Biochemist: A tryptophan sits on a strand of our target, adenylate cyclase from Porphyromonas macacae, at the site facing a 63-residue, two-helix minibinder.

The target's sequence is MEIEHKFLVNDIGFLADATTSFRISQGYLSESSPTLRIRIAGQRAFLTVKSSSIDGGLSRHEWEYEIPVEEARQMLPLCKGHVIEKTRYIVPYKDKTWEVDIFHGRYEGLAVAELEVVRADEYFDLPPWAGTEVTGDKRYYNAYMAKYNDTPIPLKINIDK

The binder starts as MSKKEKDEEKKEALEQFMKEAEEMMKEVREKMEKEGDNEELKKKLKALEKLYNILKRILKKYQ

Structural biologist: That tryptophan is the target's W63, which meets the binder's first helix. The second helix lies against a target helix carrying E71, Q74, M75 and L78. All the structures, and the effect of every change, are computed rather than measured. Each variant is made from the best binder so far, the reference, and compared with it.

Biochemist: The binder's L51, in the second helix, rests against the target's L29 and M75. Should I worry that L51→I might wreck binding?

Structural biologist: Yes, binding is predicted to worsen greatly. Isoleucine still reaches both residues, but contacts shift elsewhere, with the binder's I54 leaving the target's E71, for example. Branching next to the backbone may sit awkwardly in this stretch of helix, though the contacts hardly explain so large a drop.

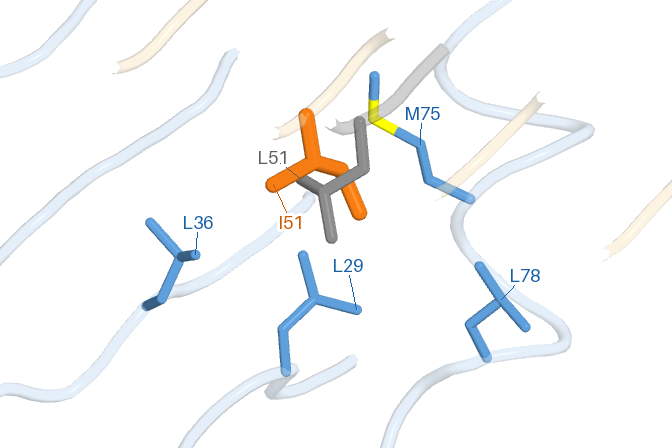
L51→I beside the target's L29 and M75, with the old side chain gray, the new one orange and target residues blue. Each close-up shows one of several predicted models, with close polar atoms joined by dashes; the text counts only contacts that most of the models share.

Biochemist: The binder's F17 lies against the target's S30, P34, L36 and V49, and its R57 forms a salt bridge with the target's E71. Does F17→N/R57→I enhance binding?

Structural biologist: No, it reduces predicted binding. Asparagine keeps only L36, and isoleucine finds no lasting partner. Uncovering a largely nonpolar patch could be costly, as could losing the charge pair, and this variant cannot separate them.

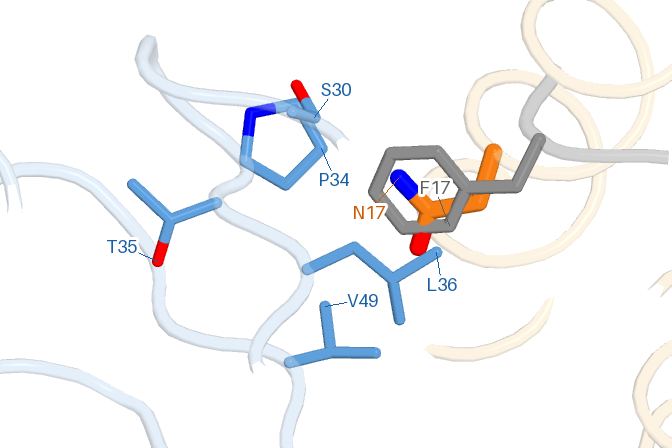
F17→N near the target's S30, P34, L36 and V49.

Biochemist: The binder's K50 touches the target's E71 and Q74. In the model, does K50→I tighten or loosen the complex?

Structural biologist: It tightens the modelled complex and becomes the reference. Isoleucine keeps those neighbours and adds the target's M75. Lysine showed no salt bridge with E71, so I infer that its charge contributed little and a hydrocarbon side chain better covers the methionine.

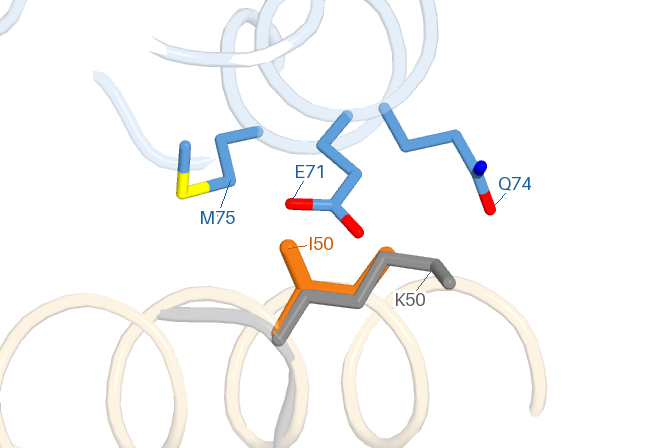
K50→I with the target's E71, Q74 and M75.

Biochemist: The binder's K44 only grazes the target's L78, as its L55 does the target's L47. Which way does K44→Q/L55→F shift affinity?

Structural biologist: Downward; predicted affinity drops sharply. Glutamine remains peripheral, while phenylalanine presses against the target's L36 and L47. Meanwhile the binder's E9 loses the target's S51, and its A13 loses P34. The bulky ring may be displacing the first helix, although neither change is tested alone.

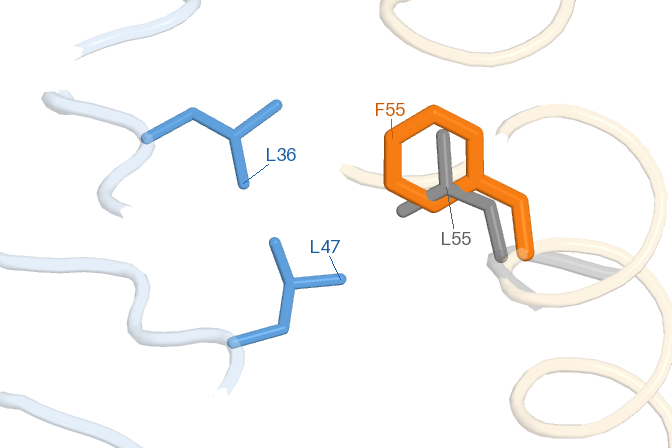
L55→F beside the target's L36 and L47.

Biochemist: The binder's M1, in its opening loop, touches the target's H61. Does M1→S bind less well than the reference?

Structural biologist: No, it is predicted to bind about as well, so M1 stays. Serine makes no steady contact, suggesting that this probably mobile end contributes little.

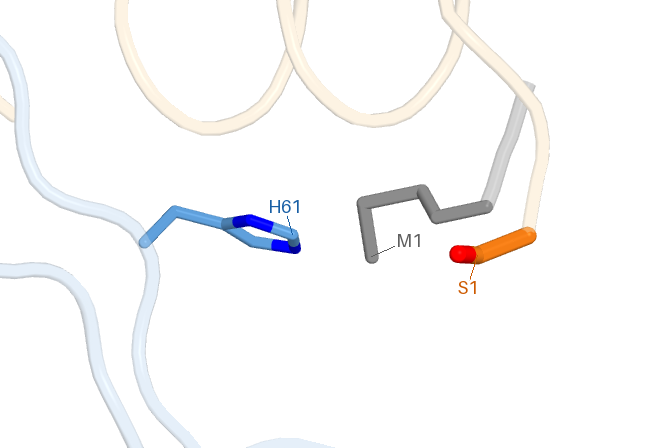
M1→S near the target's H61.

Biochemist: The binder's I50 meets the target's E71, Q74 and M75, and its I58 meets the target's Y65. Could I50→L/I58→M damage binding?

Structural biologist: It seems to leave predicted binding alone, and the reference stands. Both new side chains keep the old partners. The binder's R57 trades its salt bridge for a hydrogen bond to the target's Y65, so that charge pair may be replaceable.

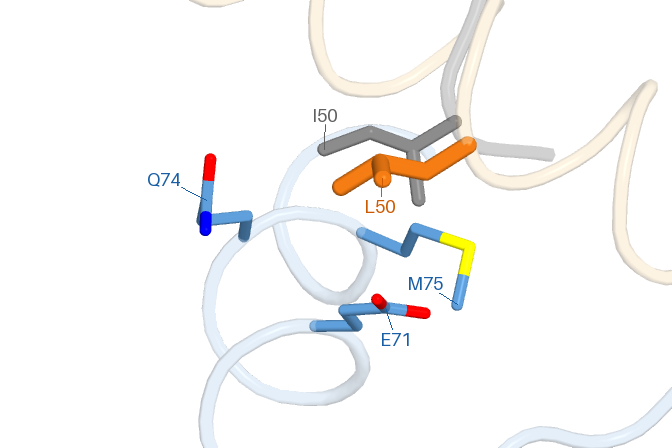
I50→L, from the paired change, with the target's E71, Q74 and M75.

Biochemist: Take I50→L alone, against those same target residues. Does it enhance binding?

Structural biologist: No, predicted binding is essentially unaltered, and we keep isoleucine. Leucine makes the same contacts, so nonpolar character seems to matter more here than exact shape. Comparing the two variants suggests that I58→M also does little.

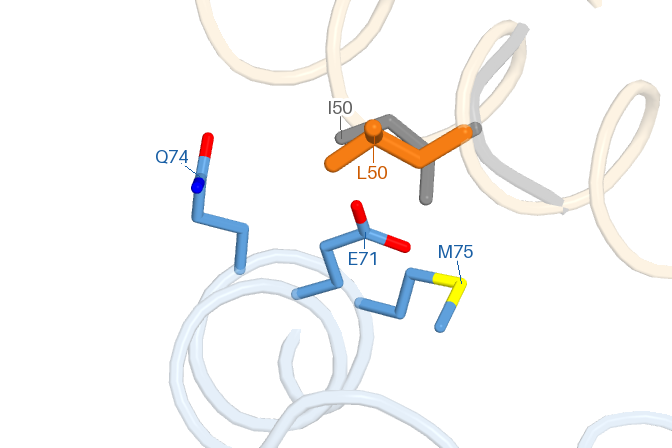
I50→L alone, beside the target's E71, Q74 and M75.

Biochemist: The binder's I54 sits against the target's I67, E71 and M75. Does I54→V tighten or loosen the modelled complex?

Structural biologist: Neither, to any clear degree, so isoleucine remains. The shorter valine loses I67, while the binder's L51 picks up the target's L78. Small adjustments may make up for the missing carbon.

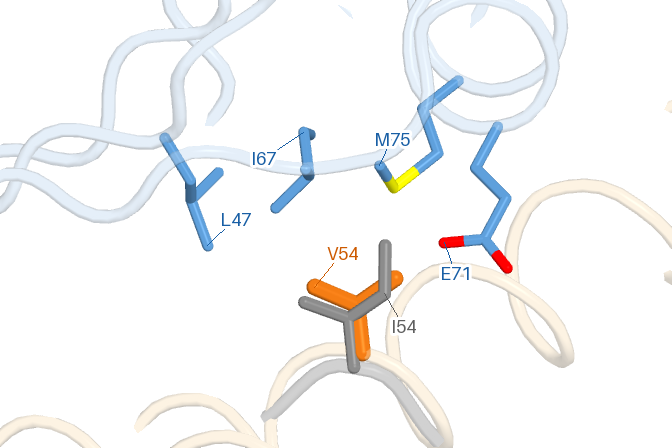
I54→V near the target's I67, E71 and M75.

Biochemist: On the first helix, the binder's E9 touches the target's S51 and W63, and its K10 also touches W63. In which direction does E9→L/K10→I move affinity?

Structural biologist: Upward; affinity is predicted to rise, and this becomes the reference. Leucine and isoleucine both lie against W63, and isoleucine also reaches the target's V49. The binder's Y62 gains a hydrogen bond to the target's Y65, while its K6 eases away from H61. Nonpolar side chains probably cover the tryptophan's broad ring better than charged ones, but the credit belongs to the pair.

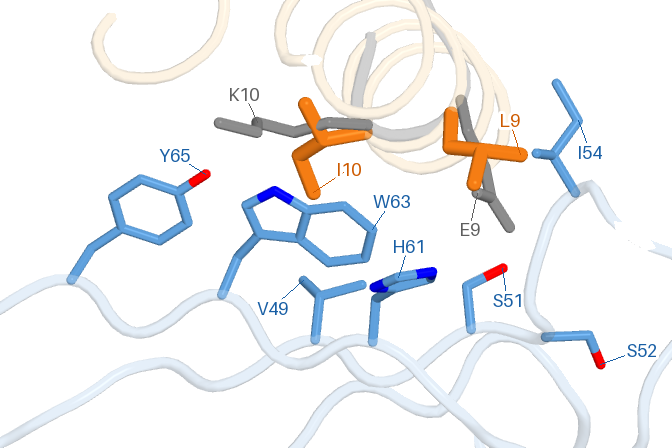
E9→L/K10→I near the target's V49, S51, H61 and W63.

Biochemist: The binder's L51 now touches the target's L29, M75 and L78. Does L51→N bind less well?

Structural biologist: No, about as well in the prediction, and leucine stays. Asparagine retains only M75, so the contacts don't explain the tolerance. Unlike isoleucine, it has no branch next to the backbone, but the reference has also changed since that comparison.

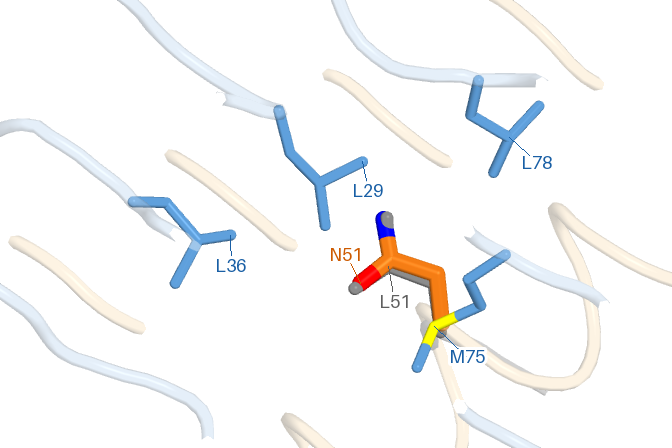
L51→N among the target's L29, M75 and L78.

Biochemist: The binder's K6 just brushes the target's H61 and W63, and its I58 rests on the target's Y65. Is K6→A/I58→P cause for worry?

Structural biologist: Predicted binding hardly moves, and neither change is kept. Alanine skims W63 and proline still meets Y65, though the binder's Y62 loses its hold on that tyrosine and its I54 leaves the target's M75. Proline disrupts helices, but may be tolerated this near the chain's end.

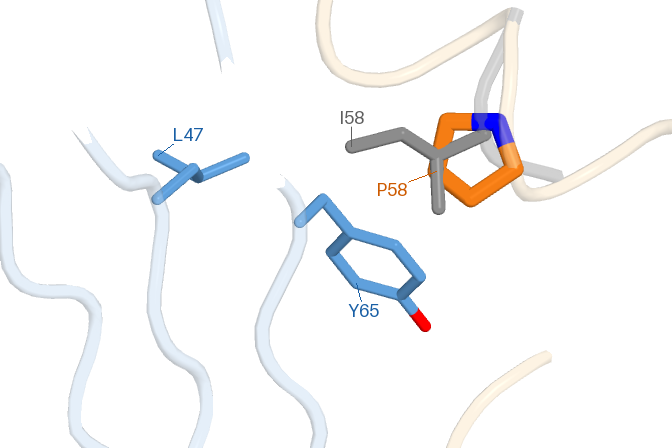
I58→P near the target's L47 and Y65.

Biochemist: The binder's V28, in the first helix, has no steady target contact. Does V28→T enhance binding?

Structural biologist: No, computed binding is much the same, so valine stays. Threonine is similar in shape and also stays clear of the target, which probably explains it.

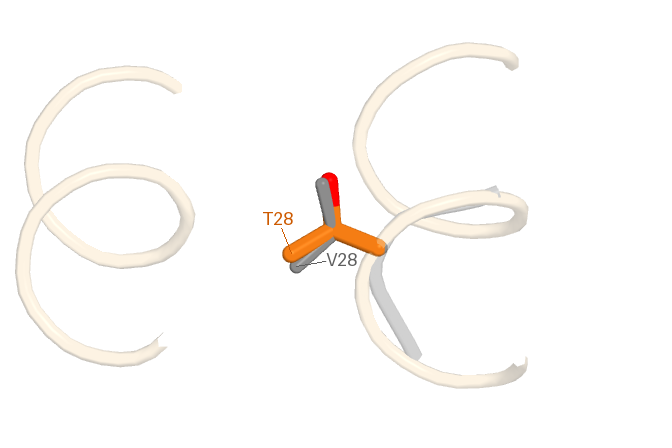
V28→T, with no target residue close enough to draw.

Biochemist: The binder's A47 touches the target's L78, and its K61 grazes the target's Y65. Is the modelled complex tighter or looser with A47→G/K61→R?

Structural biologist: Neither, and the reference holds. Glycine only skims the target's Q74, M75 and L78, and arginine remains at the fringe of Y65. Losing a methyl group and exchanging positive side chains apparently disturb little.

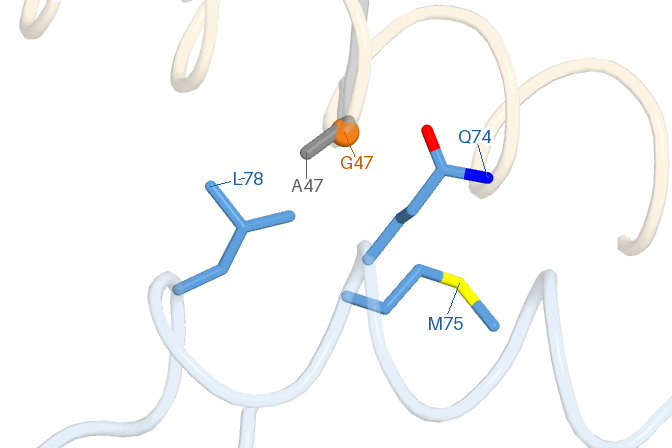
A47→G beside the target's Q74, M75 and L78.

Biochemist: The binder's L9 lies on the target's W63, and its L48 on the target's L78. Where does L9→M/L48→I send affinity?

Structural biologist: In neither direction; predicted affinity is about level, so both leucines stay. Methionine keeps W63 and adds the target's H61, while isoleucine keeps L78. Both surfaces presumably remain adequately covered.

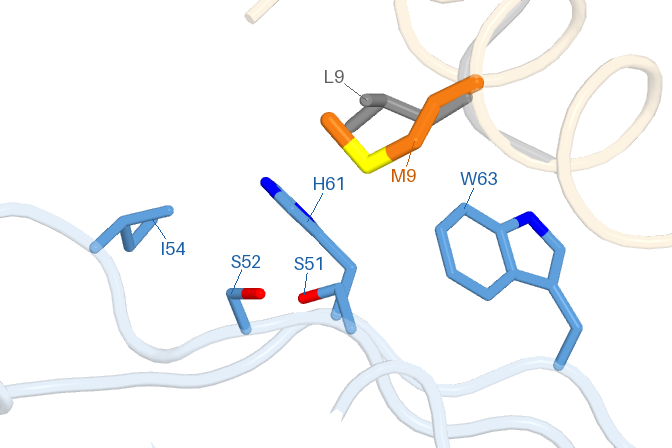
L9→M near the target's H61 and W63.

Biochemist: The binder's A13 meets the target's P34, and its L51 meets L29, M75 and L78. Does A13→S/L51→Y bind less well?

Structural biologist: No, it is expected to bind about as well, and we keep the reference. Serine's contact with P34 is faint, while tyrosine keeps leucine's partners and adds the target's L36. There seems to be room for a ring, again one without a branch next to the backbone.

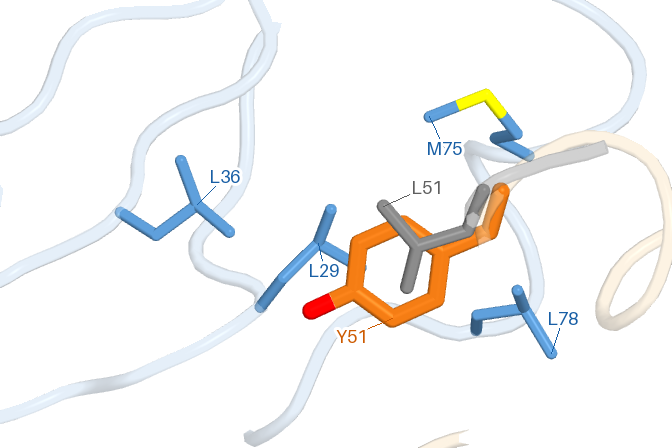
L51→Y among the target's L29, L36, M75 and L78.

Biochemist: The binder's A13 touches the target's P34, which its Q16 only brushes. Should A13→S/Q16→F worry me?

Structural biologist: No, predicted binding is little affected, and neither is carried forward. Serine sits against P34 this time, but phenylalanine finds no steady contact. A nonpolar group presumably needs a surface within reach to help.

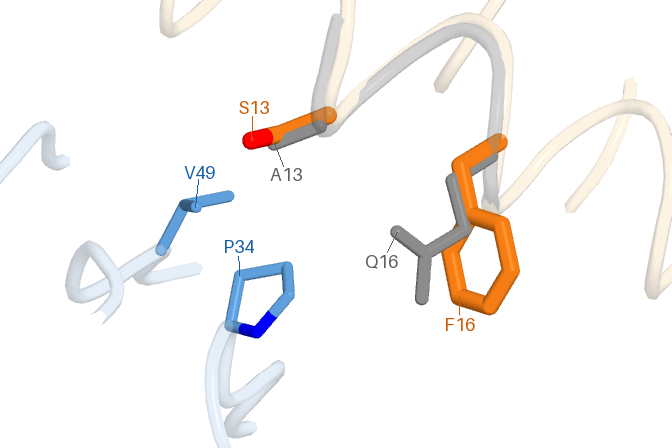
A13→S/Q16→F near the target's P34 and V49.

Biochemist: The binder's F17 covers the target's S30, P34, L36 and V49. Does F17→L enhance binding?

Structural biologist: No, predicted binding is about the same, and phenylalanine stays. Leucine loses S30 but keeps the nonpolar partners, and the binder's Q16 gains a hydrogen bond to the backbone of the target's S33. An aromatic ring appears unnecessary if the patch stays covered.

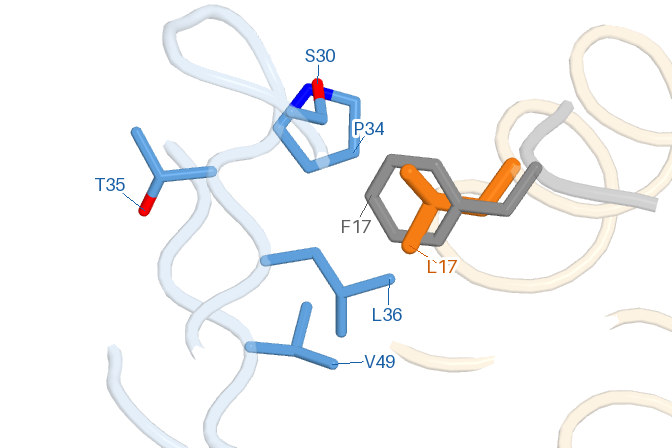
F17→L with the target's S30, P34, L36 and V49.

Biochemist: Which design is best overall?

Structural biologist: The one carrying E9→L/K10→I/K50→I. It is predicted to bind far better than the start, with a confidently modelled interface.

Its sequence is MSKKEKDELIKEALEQFMKEAEEMMKEVREKMEKEGDNEELKKKLKALEILYNILKRILKKYQ

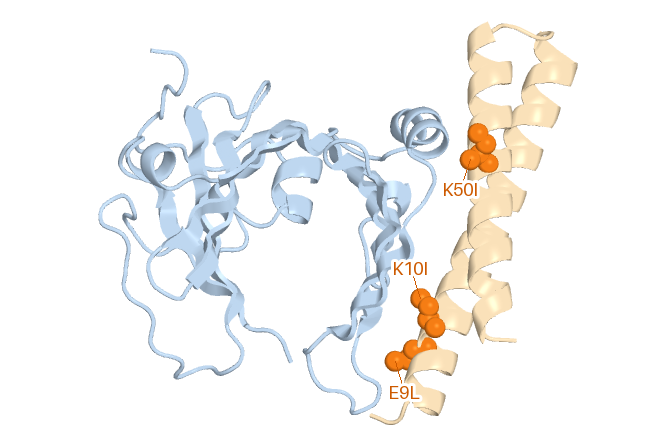
The final complex, with the target pale blue, the binder pale orange and the side chains changed from the start as orange spheres.

Biochemist: So what does this target want from a binder?

Structural biologist: The predictions favor nonpolar coverage from both helices. On the first, they favor aliphatic side chains at 9 and 10, taken together, against the target's W63 and V49, with a small residue at 13 beside P34 and phenylalanine or leucine at 17 over P34, L36 and V49. On the second, they favor isoleucine or leucine at 50 against the target's M75. The binder's L51 and I54 share that methionine, its A47 and L48 meet L78, and its I58 and Y62 meet Y65, though most of these positions tolerate some variation.

The predictions argue against the original charged set at binder positions 9, 10 and 50, and against isoleucine at 51. They also disfavor F17→N/R57→I and especially K44→Q/L55→F, each judged only as a pair. Extra contacts alone are no guarantee of better predicted binding; the gains here come where nonpolar side chains replace charges beside the target's tryptophan and methionine.